User: The target is a DUF3347 domain-containing protein from Bacteroidota.

Target sequence: MKTLLTFIAATLISIAASAQQNVQGMLDAYLEVKDDLVKSDSRQTALHAKEFLEILGSEKSFAEKEAMLGSVRKIAQTNDIEKQRTAFAELSVMMWTLVKNAGKISYDVYYQYCPMKKAYWLSREASIKNPYYGSSMLTCGKVSDKKMK

Starting antibody Fv: VH: DVQLQESGPSLVKPSQTLSLTCSVTGDSITRGSWSWIRKFPGNRLEYMGYVLSDGHIYYNPSLKSRISITRDTSKNQYYLDLNSVTTEDTATYYCANLQGGYWGQGTLVTVSA VL: DIVLTQSPATLSVTPGNSVSLSCRASQSVDDYLHWYQQKSHESPRLLIKYADTLESGIPSRFRGRGRGTRFRLSINSVETEDFGMYFCQQLMPQPRTFGGGTKLEIK

All structures and binding outcomes here are predictions, with no affinity measurements behind them.

The first round mutates Y to M at position L:32 (each chain is numbered sequentially, with H: for heavy, L: for light and no prefix for the target). What happens?

Advisor: This is expected to hurt badly. In CDR-L1, L:Y32 rests against K39, K129 and L138, whereas the mutant has no reliable placement on the target. Flexible methionine probably cannot replace the broad face of a ring.

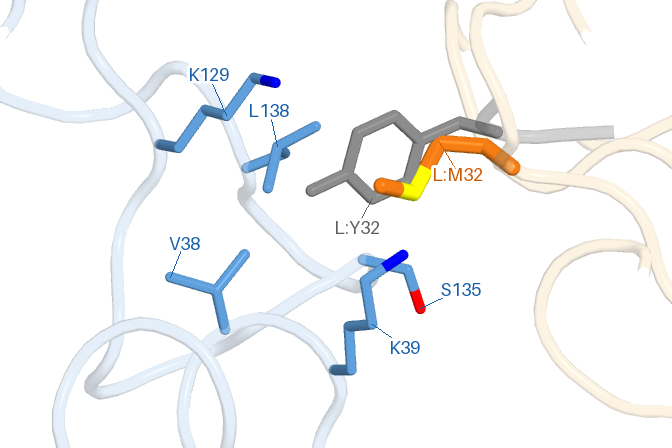
Y to M at position L:32 near K39, K129 and L138, with the old side chain gray, the new one orange and target residues blue. Dashes in these pictures mark polar contacts in a single prediction; the text follows the consensus of the predictions, so the two can differ.

User: What about H to F at position H:56?

Advisor: Expect it to hurt a great deal. H:H56 in CDR-H2 lies against M116, and with phenylalanine the binding arrangement becomes uncertain. The larger ring, lacking polar atoms, may fit poorly.

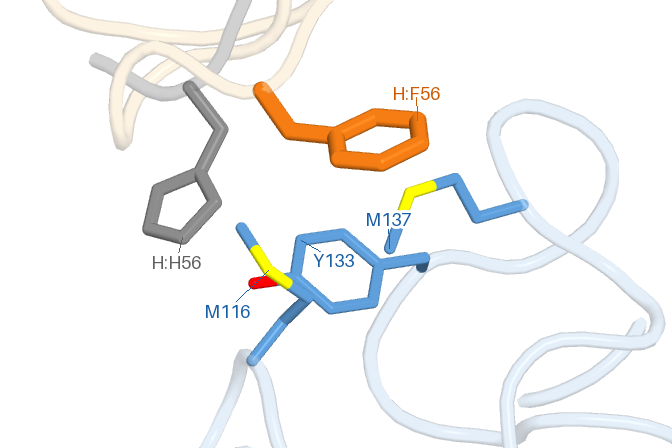
H to F at position H:56, with M116, Y133 and M137.

User: And L to F at position H:52?

Advisor: That is also expected to hurt severely. H:L52 in CDR-H2 nestles against Y133 and M137, and the mutant finds no convincing fit. Phenylalanine stays hydrophobic, so bulk or shape is the likely problem.

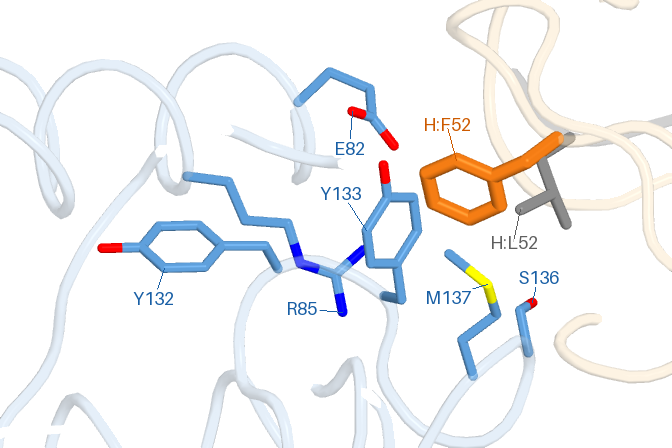
L to F at position H:52, with Y133, S136 and M137.

User: How does Y to H at position L:32 fare?

Advisor: It is expected to hurt sharply. The tyrosine's contacts with K39, K129 and L138 give way to an unresolved interface. Histidine is aromatic but smaller and more polar, suggesting that this patch needs a larger, more hydrophobic ring.

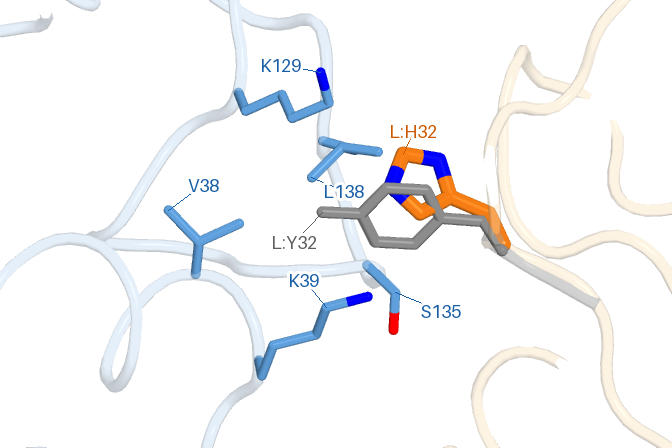
Y to H at position L:32, overlaid on the earlier pose near K39, K129 and L138.

User: What if S to F at position H:53, D to T at position L:30 and L to Y at position L:91 come together?

Advisor: The combination is expected to hurt greatly, leaving no dependable model of the complex. It removes H:S53's hydrogen bond to E82 and L:D30's salt bridge to K129, and adds bulk where L:L91 meets S135. No one mutation can be singled out.

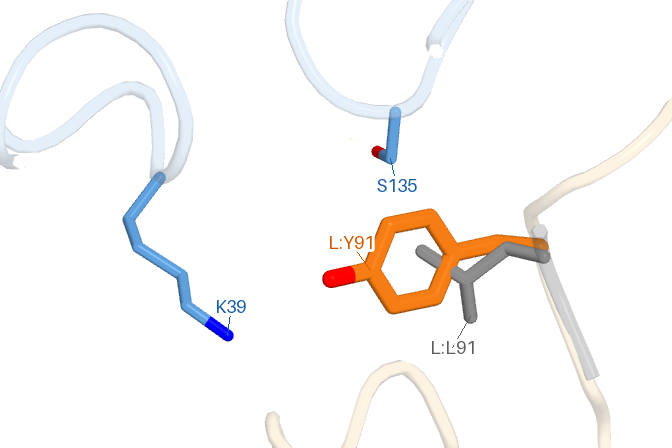
L to Y at position L:91, overlaid on the earlier pose near K39 and S135.

User: What does Y to N at position H:50 do?

Advisor: It is expected to help, and it is kept. H:Y50 in CDR-H2 hydrogen-bonds to the S136 backbone, while asparagine only grazes that residue. However, H:S33 gains a hydrogen bond to S136, H:L52 now touches it as H:L98 lets go, and L:Y32 reaches V38. The smaller side chain may let this target loop settle better.

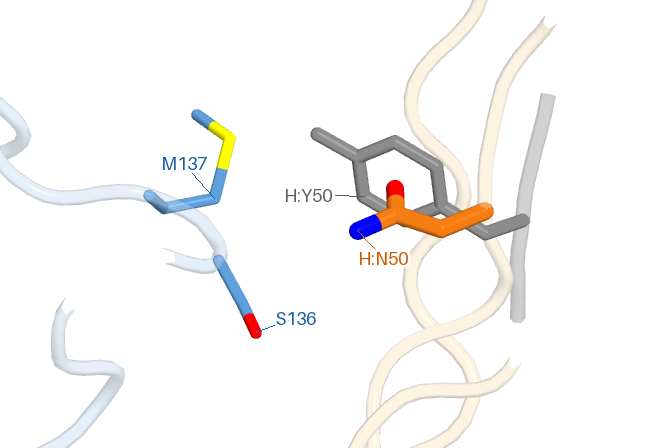
Y to N at position H:50, with S136 and M137.

User: On that design, what about R to N at position H:31, S to Y at position H:53 and D to K at position L:30?

Advisor: Together they are expected to hurt heavily, and the placement becomes unreliable. H:R31 only brushes D80 at this stage, but H:S53 bonds to E82 and L:D30 pairs with K129. Crowding near E82 and repulsion between lysines are plausible causes, though neither is isolated.

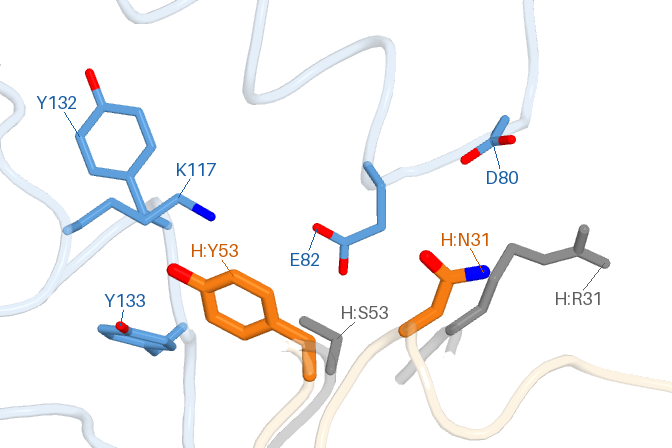
S to Y at position H:53 and R to N at position H:31, overlaid on the earlier pose near D80, E82 and Y133.

User: And Q to R at position L:94?

Advisor: The mutation is expected to hurt a lot. L:Q94 in CDR-L3 hydrogen-bonds to the S136 backbone, and arginine yields no trustworthy complex. Its length and charge may not suit a spot served by a neutral amide.

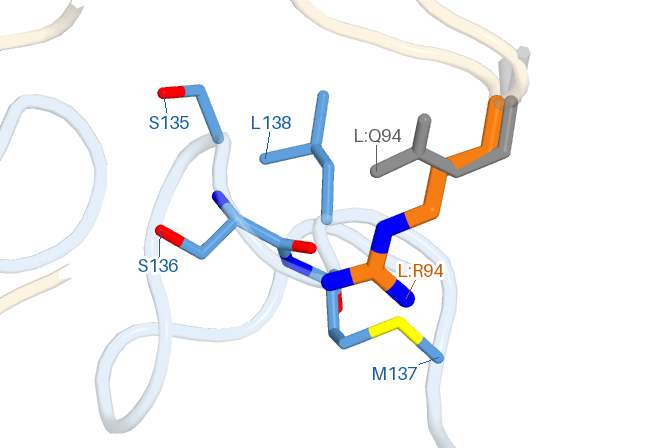
Q to R at position L:94, overlaid on the earlier pose near S135, S136 and M137.

User: What comes of D to N at position L:31?

Advisor: It is expected to hurt, though less drastically. L:D31 in CDR-L1 forms a salt bridge with K39, and the mutant's position on the target is uncertain. Asparagine has nearly the same shape, which points to the lost charge.

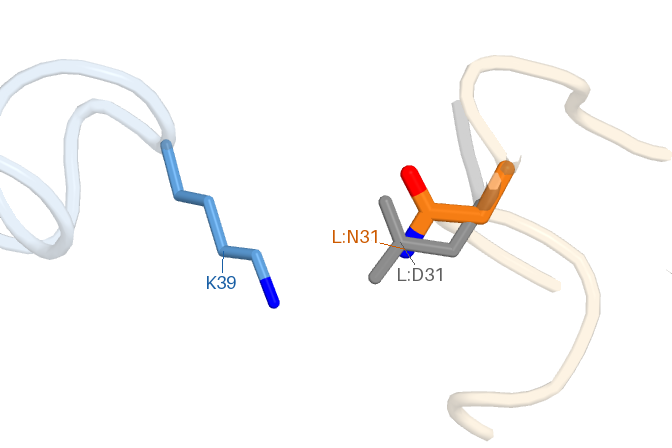
D to N at position L:31, with K39.

User: How about R to Y at position H:31, G to N at position H:32 and Q to Y at position L:94?

Advisor: This set is expected to hurt severely, with no credible fit remaining. H:R31 and H:G32 have only faint contact with D80 and E82, respectively, while L:Q94 bonds to the S136 backbone. Losing that bond or glycine's compactness could matter, but the effects cannot be separated.

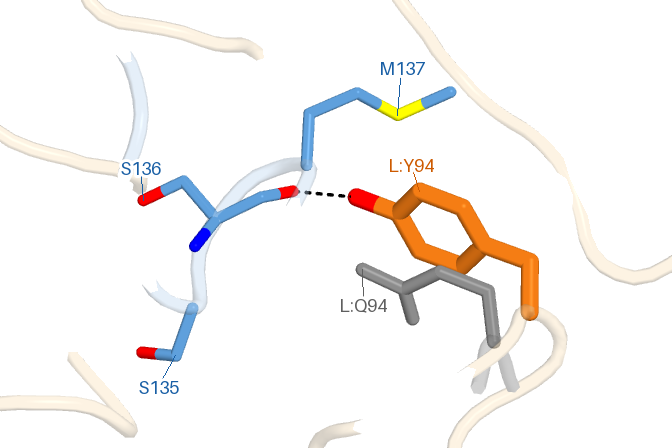
Q to Y at position L:94, with S135, S136 and M137.

User: What about Q to E at position H:99?

Advisor: This one is expected to help, giving the best design so far. H:Q99 in CDR-H3 simply leans on S40, whereas glutamate hydrogen-bonds to S40, S135 and the S135 backbone. A carboxylate is a strong acceptor for serine hydroxyls, which probably explains the gain. Elsewhere, E82 gains a hydrogen bond from the H:G32 backbone and closer contact with H:S53.

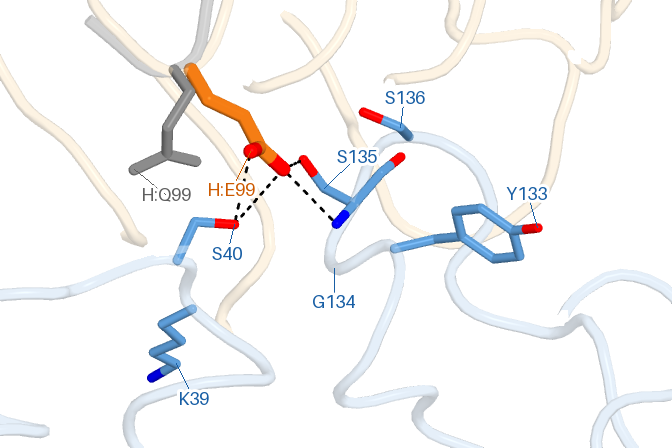
Q to E at position H:99, with K39, S40 and S135.

User: Building on that, what of L to N at position H:98, Y to F at position L:32 and R to M at position L:96?

Advisor: The trio is expected to help greatly, and all three carry forward. H:L98 has no stable contact, but asparagine hydrogen-bonds to S135 and touches S136. L:F32 keeps the tyrosine's contacts with V38, K39, K129 and L138, so the hydroxyl appears dispensable. L:M96 rests against S135, giving up arginine's hydrogen bonds to it.

Meanwhile, H:E99 sits closer against S40 but loses its bond to the S135 backbone, and L:Q94 leaves M137. The reorganization around S135 may be beneficial, but no single mutation can take the credit.

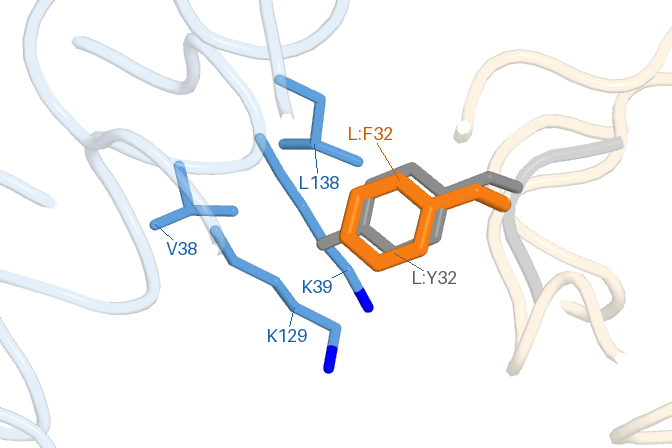
Y to F at position L:32, with V38, K39, K129 and L138.

User: How does H to T at position H:56 compare with the best design so far?

Advisor: It is expected to hurt. Threonine still touches M116, so the contacts do not explain the drop. With phenylalanine also faring poorly, histidine's particular size and polarity may matter.

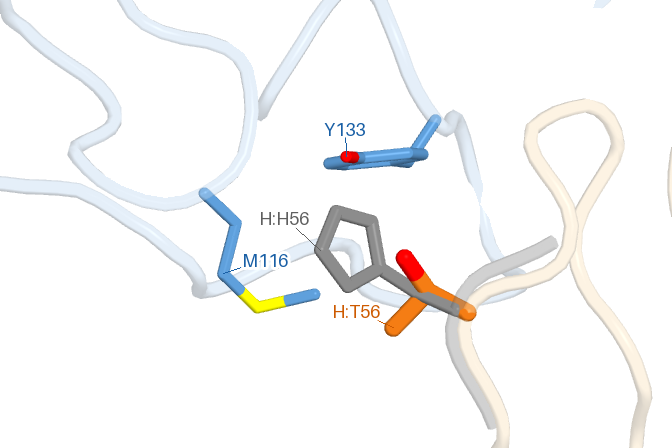
H to T at position H:56, with M116 and Y133.

User: And H to T at position H:56 together with M to F at position L:92 and M to R at position L:96?

Advisor: Expect that to hurt substantially. H:T56 keeps M116, L:F92 adds T139 to methionine's contact with L138, and L:R96 again hydrogen-bonds to S135. But H:N98 switches its bond from S135 to S136, and H:D54 and H:Y58 lose their close packing with Y133 and M137, respectively. Since threonine alone costs less, one or both light-chain mutations probably add to the damage.

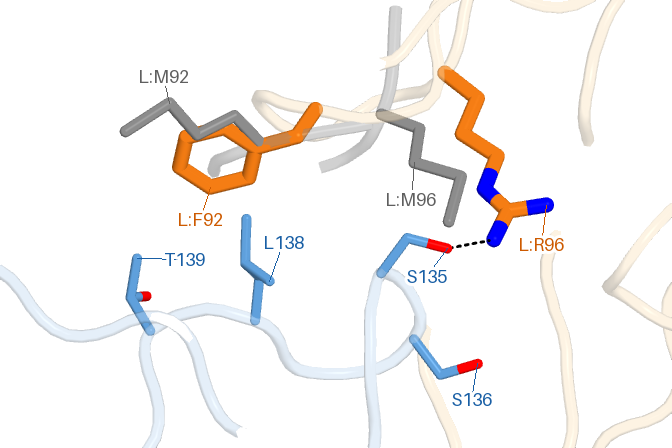
M to F at position L:92 and M to R at position L:96, with S135, L138 and T139.

User: What about L to V at position L:91?

Advisor: It is expected to make little difference, so leucine stays. Both side chains touch S135 from CDR-L3, although H:E99 loses its hydrogen bond to that serine in the mutant. A smaller aliphatic residue seems tolerable here.

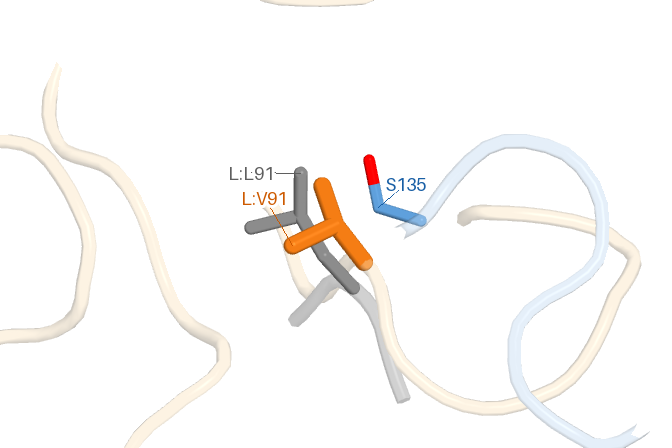
L to V at position L:91, with S135.

User: And D to W at position H:54?

Advisor: That is expected to hurt badly. H:D54 in CDR-H2 lies against Y133 and hydrogen-bonds to it, while the mutant has no well-defined binding mode. Tryptophan probably breaks the bond and crowds the site.

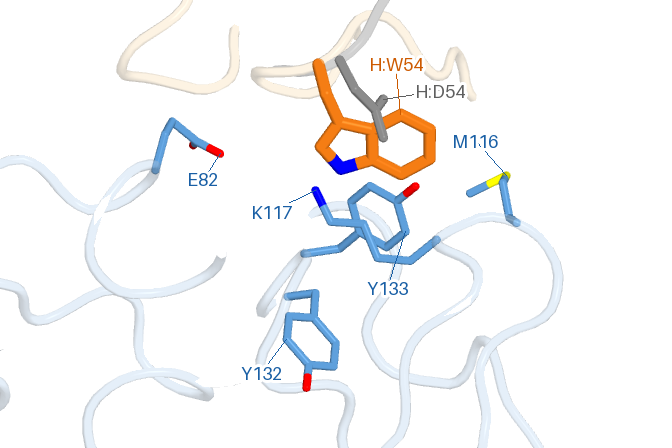
D to W at position H:54, overlaid on the earlier pose near M116, K117 and Y133.

User: Which design is best overall, and what does this target want?

Advisor: The best carries H:N50, H:N98, H:E99, L:F32 and L:M96. It is predicted to bind far better than the start, with a confidently modelled interface.

Final sequence: VH: DVQLQESGPSLVKPSQTLSLTCSVTGDSITRGSWSWIRKFPGNRLEYMGNVLSDGHIYYNPSLKSRISITRDTSKNQYYLDLNSVTTEDTATYYCANNEGGYWGQGTLVTVSA VL: DIVLTQSPATLSVTPGNSVSLSCRASQSVDDFLHWYQQKSHESPRLLIKYADTLESGIPSRFRGRGRGTRFRLSINSVETEDFGMYFCQQLMPQPMTFGGGTKLEIK

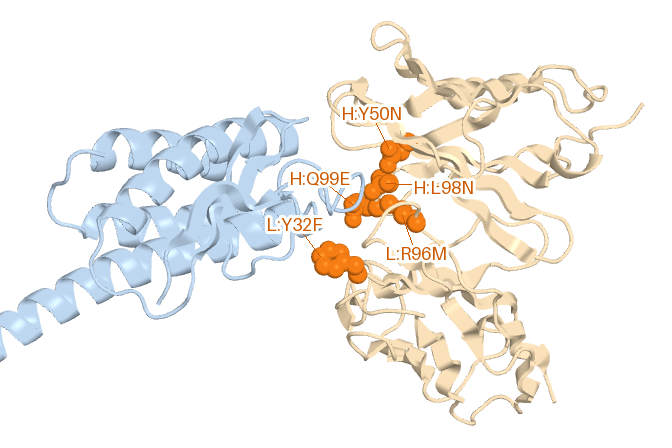
The final complex, with the target pale blue, the binder pale orange and side chains that differ from the start as orange spheres.

The predictions favor compact polar partners for the target's serines: H:E99 for S40 and S135, H:N98 for S135, and H:S33 and L:Q94 for S136, with asparagine preferred to tyrosine at H:50. They favor a six-membered aromatic ring at L:32 against V38, K39, K129 and L138, flanked by acids, L:D31 for K39 and, less certainly, L:D30 for K129.

On the heavy-chain side, the preferred design has H:L52 against Y133 and M137, H:D54 bonded to Y133 and H:H56 beside M116, while H:R31 pairs with D80 and H:G32 and H:S53 bond to E82. Aliphatic or methionine side chains at L:91, L:92 and L:96 cover S135 and L138.

The predictions argue against bulkier aromatics at H:52, H:54 and H:56, threonine at H:56, methionine or histidine at L:32, arginine at L:94 and removing the charge at L:31.